# Reshaping a minibinder against a TF-B3 domain

The surface this binder covers lies mostly near the target's C-terminus, where strands, a loop and a short helical stretch present aromatic rings alongside charged side chains. The target is a TF-B3 domain-containing protein from Saliceae, and the 72-residue minibinder meets it mainly with its third helix. Structures and binding effects here are all computed, not measured, and may be mistaken.

Target: MEPAMSKVVSNSDTKNKRLEFPTESLPAFPIAEGQNSMEFVAFDRVQKPWNFKVSVRNEGRYLKPWLSGEWTDYVHYKGLRKGDKVIITTDDEENGNKRYHIRAERKHLGFWYCIDQQWL

Starting binder: MKKLKKKFKKRLYAFGERMFKENGLDFKPLDAILKFVFKLMDKAKTKEDLIPIYGIGNTMIEKAVEAIKKNQ

Co-folded model of the target and the binder:
Amino acid sequence: MEPAMSKVVSNSDTKNKRLEFPTESLPAFPIAEGQNSMEFVAFDRVQKPWNFKVSVRNEGRYLKPWLSGEWTDYVHYKGLRKGDKVIITTDDEENGNKRYHIRAERKHLGFWYCIDQQWL
Amino acid sequence: MKKLKKKFKKRLYAFGERMFKENGLDFKPLDAILKFVFKLMDKAKTKEDLIPIYGIGNTMIEKAVEAIKKNQ
């Protein structure tokens, strides 16, 4: 499954209440005409729901999207640090809506592995 | 440290066996993954090194199951 968004987090991303992410990922988070944000629920690998919001700048020529909502809680829950990767994927539901999933990965010895609370 | 490595190896083997069995897959790829990861575990010096190596093994098993199923 191709990711809707993938970002290697910076130190500031782990300290702030938001995650800035690449503008090319924005189409996976449809914002209604006239609006500056959209809200969604992402489910982690143990099906825990996380309430997130994607926002764009109100002004300027370039969209600079960021993820907010329960981002700070997610950082704490996963113990995210600089260099970890956050990945959001989507599935289509039978009713035509998107279902969002979130996971985090860490690199060790040149390999990415999923951060899973079960073995921490 | 010897006992701890054995615990992590046993846990990874059990996970891999369950994943491959539940999906009806040949165990040969699992054995290759375990051989590789167990060598990494043998080189580890601390528990802090074993946890991410276990994570690598866990992730490799999941991705292998996905890849094999996609090619069937």

Each variant makes two swaps in the binder and is compared with the current lead, initially the starting design.

## Met60 to Lys, Lys63 to Tyr

What do a lysine and a tyrosine bring to helix 3?

Result: The pair is predicted to improve binding and becomes the current lead. Lys63 only grazed the target's Glu105, whereas Tyr63 hydrogen-bonds to target Arg103 and Glu105 and rests against Cys114. Lys60 lies against target Phe111, which Met60 did not reliably reach. Either swap could account for the gain.

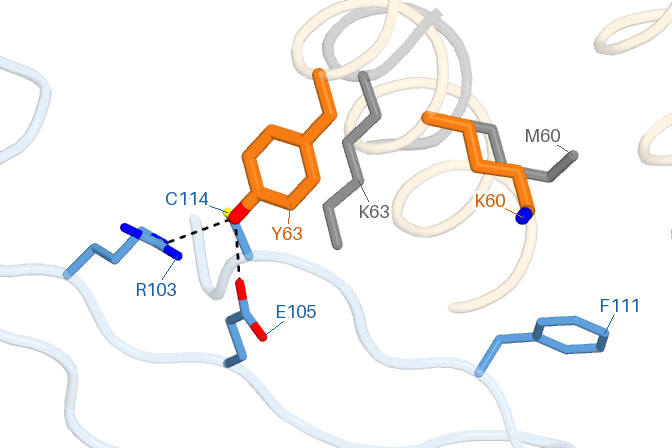
Lys63 to Tyr and Met60 to Lys, with old side chains gray, new ones orange, and target Arg103, Glu105, Phe111 and Cys114 blue. In every panel, a dashed line is a polar contact in that particular model; the discussion ignores those that don't recur across predictions.

## Ile56 to Val, Glu62 to Leu

How do a shorter branch and one less charge fare?

Result: Predicted affinity is much lower. Val56 keeps isoleucine's contacts with target Phe111 and Tyr113 but loses His108. Leu62 cannot form glutamate's salt bridge with target Arg45.

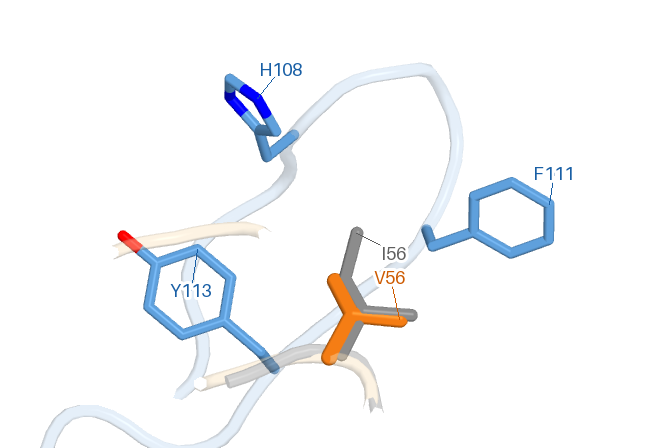
Ile56 to Val, near target His108, Phe111 and Tyr113.

## Ile53 to Tyr, Asn58 to Arg

What happens when both side chains grow?

Result: This variant comes out far behind in the prediction, with no reliable placement on the target. Ile53 had rested against target Leu109 and Asn58 against Trp119, so the added bulk may crowd either site.

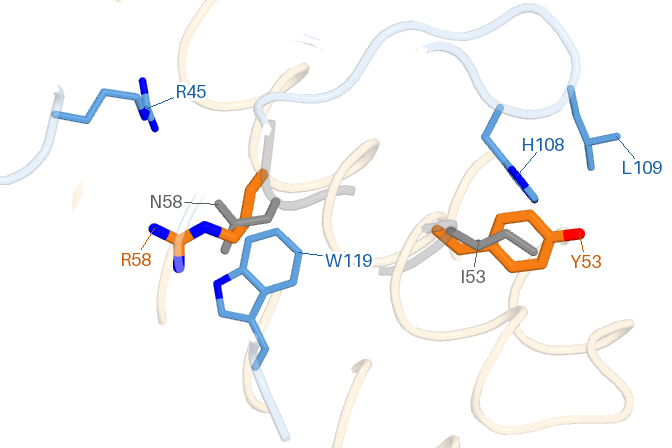
Ile53 to Tyr and Asn58 to Arg, near target Arg45, His108, Leu109 and Trp119.

## Pro52 to His, Ile56 to Arg

Can larger, polar residues stand in here?

Result: The swaps are computed to be strongly unfavorable, and the binding geometry becomes uncertain. Both original residues touched target His108 and Tyr113, and Ile56 also met Phe111. Burying arginine's charge among these rings is plausibly costly.

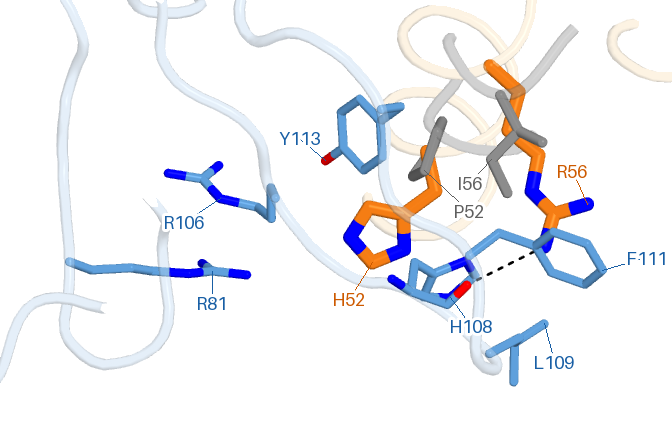
Ile56 to Arg and Pro52 to His, near target His108, Phe111 and Tyr113.

## Pro52 to Gly, Lys60 to Ser

What does trimming two side chains do?

Result: It is predicted to impair binding. Gly52 only skims target His108 and Tyr113, where proline sat snugly, and Ser60 falls short of Phe111. The binder also loses Phe36's contact with target Phe111 and Tyr63's hydrogen bond to Arg103.

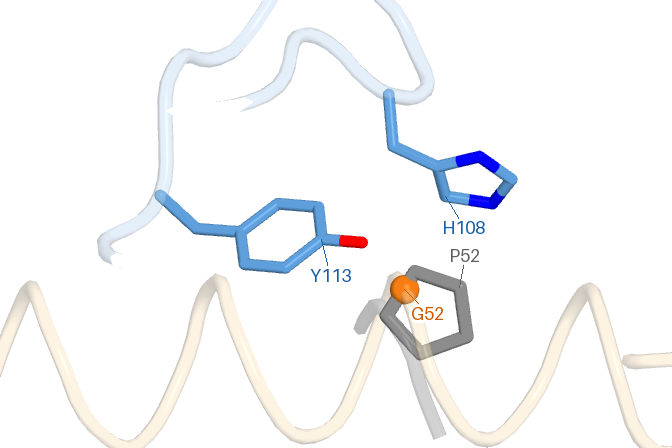
Pro52 to Gly, near target His108 and Tyr113.

## Thr59 to Asn, Lys60 to Met

How does asparagine fare beside a restored methionine?

Result: Predicted affinity is about unchanged, and the current lead stays. Asn59 still touches target Tyr113 but trades threonine's hydrogen bond to the Cys114 backbone for bonds to Glu105 and the Trp112 backbone. Met60 lets go of target Phe111, binder Ile56 loses Tyr113, and binder Tyr54 and Asn58 lose Trp119. Gains and losses may cancel.

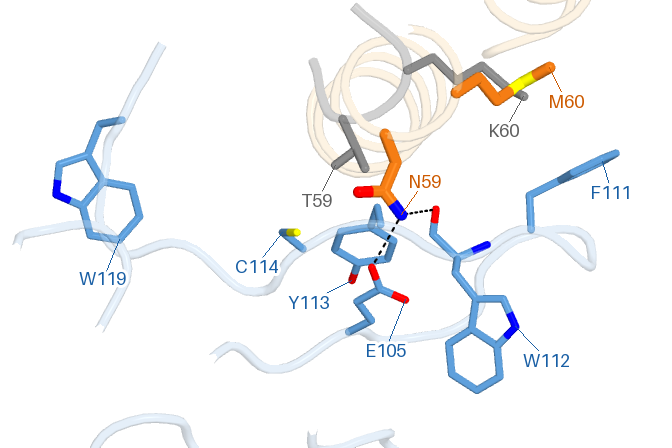
Thr59 to Asn and Lys60 to Met, near target Glu105, Phe111, Trp112, Tyr113 and Cys114.

## Leu40 to Phe, Pro52 to Tyr

What is the effect of two more aromatic rings?

Result: The variant is far inferior by the score, and its position on the target is unresolved. Tyrosine may be too bulky for proline's place against target His108 and Tyr113. Leu40, in helix 2, had no lasting target contact, but phenylalanine could disturb the binder's fold.

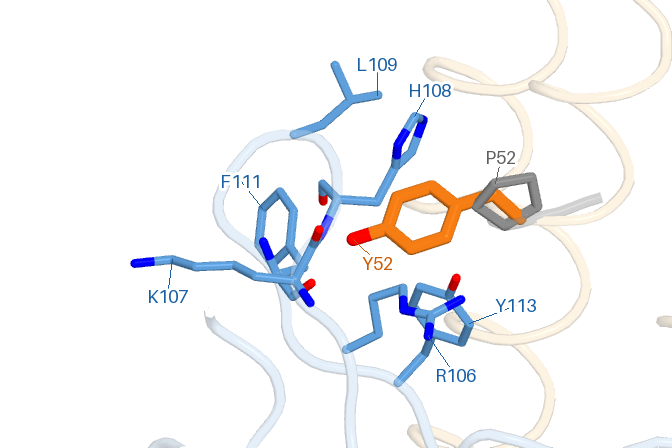
Pro52 to Tyr, laid onto the earlier design's pose, near target His108, Leu109 and Tyr113.

## Ile53 to Glu, Glu62 to His

What if one glutamate is added and another removed?

Result: Predicted affinity is lower. Glu53 merely brushes target His108 and Leu109, giving up isoleucine's hydrophobic contact with the leucine. His62 touches and hydrogen-bonds to target Arg45, but the salt bridge is gone.

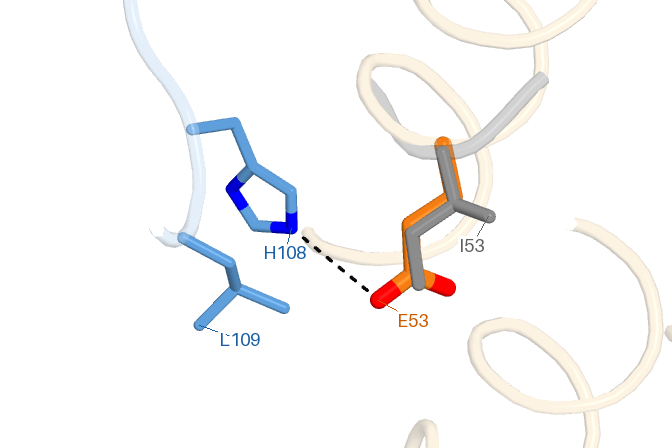
Ile53 to Glu, near target His108 and Leu109.

## Pro52 to Glu, Gly55 to Met

How do two long, flexible side chains fare?

Result: This variant comes out ahead in the prediction and becomes the current lead. Glu52 keeps proline's contact with target His108 and Tyr113 and adds hydrogen bonds to both. Met55 lies against target Tyr113 and Trp119, which glycine hardly reached, although binder Asn58 loses Trp119. Methionine also suits a helix better than glycine, so both swaps may contribute.

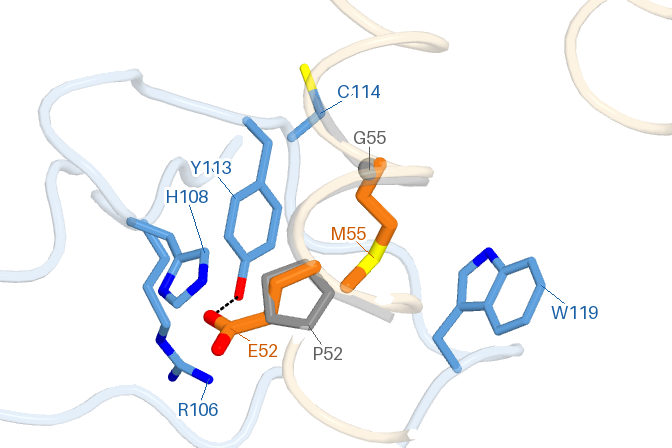
Pro52 to Glu and Gly55 to Met, near target His108, Tyr113 and Trp119.

## Asp49 to Glu, Tyr54 to Lys

What follows from lengthening an acid and replacing a ring?

Result: Together they are predicted to impair binding severely. In the current lead, Asp49 hydrogen-bonds to target His108, and Glu49 does not hold that bond. Lys54 only skims target Trp119, where tyrosine made close contact, and binder Arg11 loses that tryptophan too.

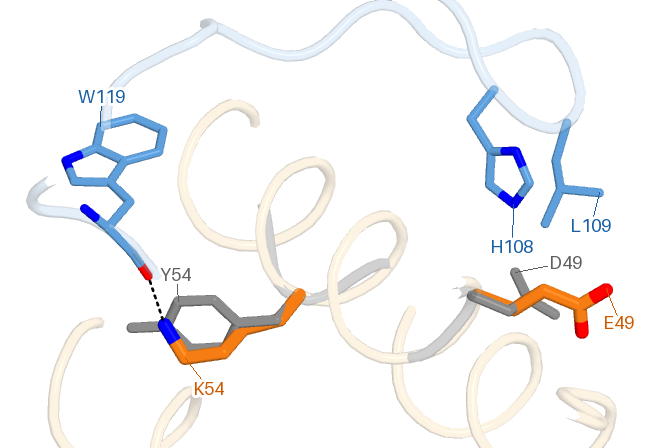
Asp49 to Glu and Tyr54 to Lys, near target His108, Leu109 and Trp119.

## Phe15 to Tyr, Asp49 to Glu

How does Glu49 fare with a hydroxyl added in helix 1?

Result: Predicted affinity falls sharply. Neither residue at position 15 engages the target consistently. The hydrogen bond from position 49 to target His108 disappears, as does binder Tyr63's contact with target Cys114.

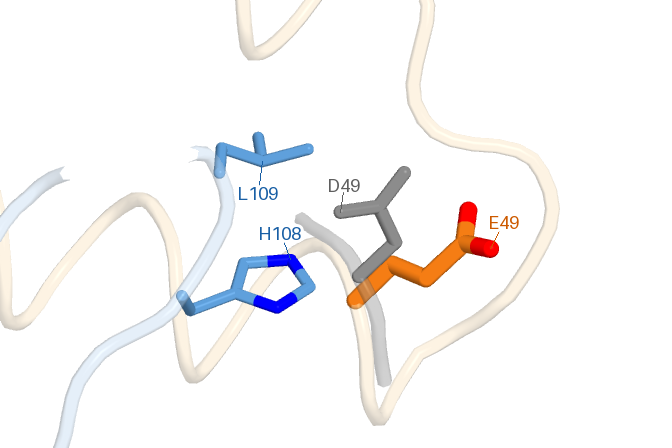
Asp49 to Glu, near target His108 and Leu109.

## Ile33 to Leu, Asp49 to Glu

What about Glu49 with an isomeric swap in helix 2?

Result: This pair, too, is computed to be very unfavorable. Position 33 makes no lasting target contact before or after. Again binder Glu49 misses target His108, and binder Tyr63 parts from Cys114.

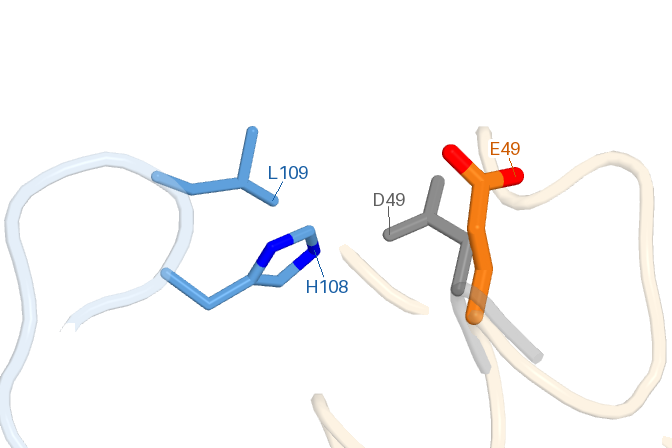
Asp49 to Glu, beside target His108 and Leu109.

## Ala32 to Ile, Asp49 to Glu

And Glu49 with a bulkier residue in helix 2?

Result: The variant lands far behind in the prediction. Position 32 stays out of the interface, and the same contacts with target His108 and Cys114 vanish. Glu49 never appears alone, but its poor showing with four different partners suggests that its extra carbon misplaces the carboxylate.

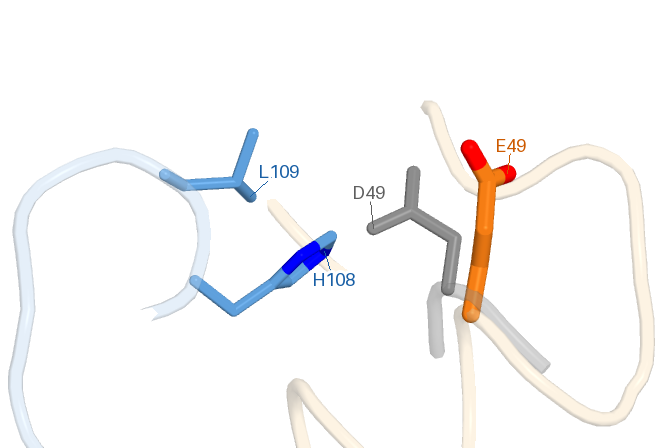
Asp49 to Glu, shown with target His108 and Leu109.

## Arg18 to Lys, Thr46 to Ser

Do conservative swaps in helix 1 and a loop matter?

Result: The variant is about level by the score, and the current lead is kept. Neither position maintains contact with the target, before or after.

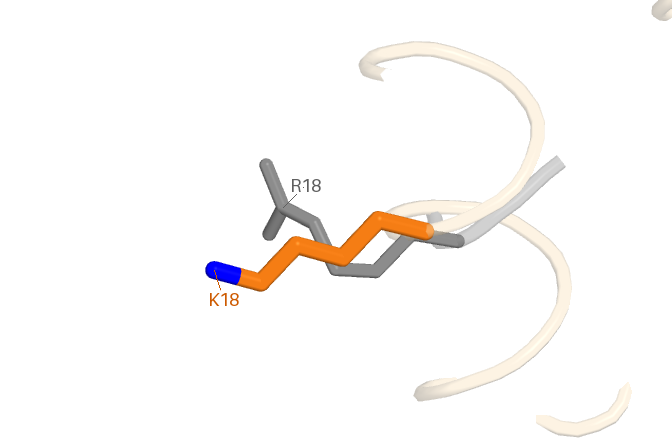
Arg18 to Lys, with no target residue close enough to draw.

## Leu40 to Pro, Lys60 to Gln

What do proline in helix 2 and glutamine in helix 3 do?

Result: They are predicted to impair binding greatly. Leu40's slight contact with target Phe111 disappears, and Gln60 only brushes that ring, where lysine lay against it. Proline may also distort helix 2, since it lacks a backbone hydrogen-bond donor.

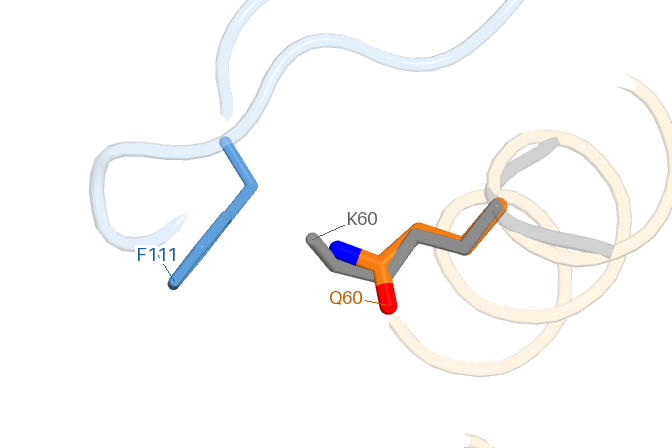
Lys60 to Gln, near target Phe111.

## Lys60 to Leu, Lys70 to Trp

Can hydrophobic residues replace two lysines?

Result: Predicted affinity is lower. Leu60 fails to keep lysine's contact with target Phe111, perhaps for lack of reach. Trp70 loses Lys70's faint contact with target Met1 and gains nothing lasting.

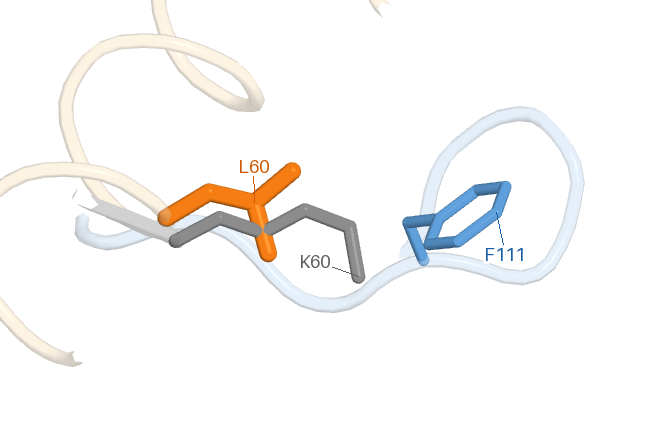
Lys60 to Leu, near target Phe111.

## Met55 to Gly, Thr59 to Ser

What happens with smaller residues one turn apart?

Result: The variant is far inferior by the score and has no dependable binding mode. Glycine removes methionine's cover of target Tyr113 and Trp119. Serine keeps a hydroxyl but lacks the methyl of Thr59, which touched target Tyr113 and bonded to the Cys114 backbone. Earlier leads managed with Gly55, so the combination may matter.

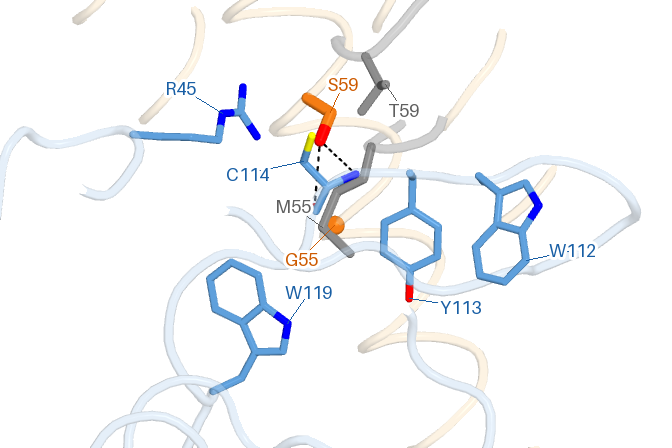
Thr59 to Ser and Met55 to Gly, near target Tyr113, Cys114 and Trp119.

## Arg11 to Ile, Ile56 to Trp

How do a branched residue in helix 1 and a large ring in helix 3 fare?

Result: The pair is computed to be highly unfavorable, leaving the binder's placement in doubt. Isoleucine may not reach target Trp119 as Arg11 did, and tryptophan probably overfills Ile56's space among target His108, Phe111 and Tyr113.

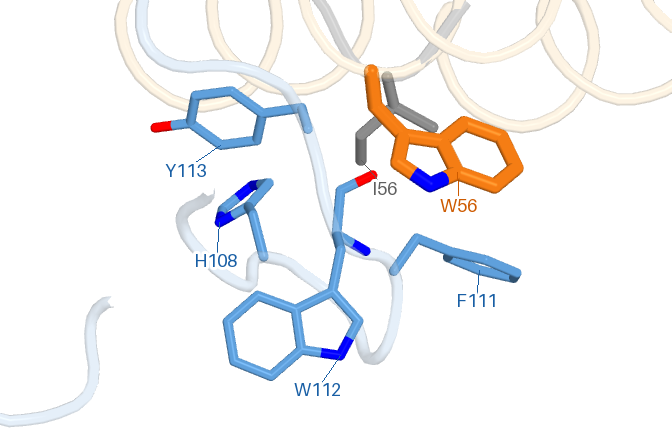
Ile56 to Trp, laid onto the earlier design's pose, near target His108, Phe111 and Tyr113.

## What this target wants

The best design carries Pro52 to Glu, Gly55 to Met, Met60 to Lys and Lys63 to Tyr. It comes out far ahead of the start in the prediction, with a confidently modelled interface.

Final binder: MKKLKKKFKKRLYAFGERMFKENGLDFKPLDAILKFVFKLMDKAKTKEDLIEIYMIGNTKIEYAVEAIKKNQ

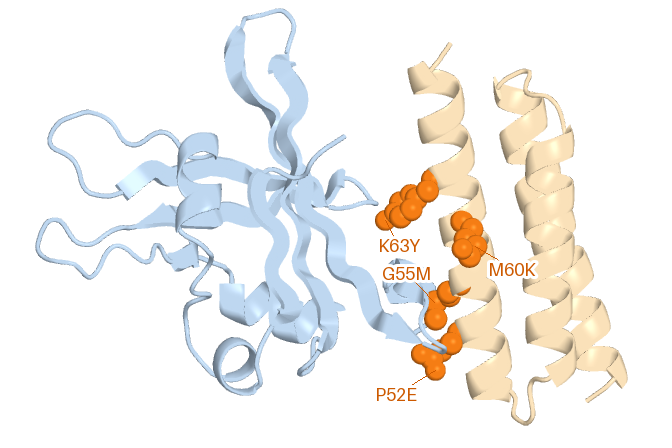
The final complex, with the target pale blue, the binder pale orange and side chains that differ from the start as orange spheres.

Because swaps come in pairs, individual preferences are inferences. The predictions favor medium-sized hydrophobic side chains along helix 3: Ile56 among the target's His108, Phe111 and Tyr113, Ile53 against its Leu109, and Met55 across its Tyr113 and Trp119. Binder Arg11, Ile51 and Tyr54 also cover that tryptophan, while Phe36 and Lys60 meet the target's Phe111.

Around these, the predictions favor polar groups of the right reach: Asp49 for target His108, Glu52 for His108 and Tyr113, Glu62 for Arg45, and Tyr63 for Arg103 and Glu105. Binder position 59 suits a small residue that can bond to the target's backbone, either threonine or, in the one pairing tried, asparagine.

The predictions argue against lengthening Asp49, placing rings at 52, resizing Ile56, making 53 bulky or charged, removing the charge at 62, or putting proline inside helix 2.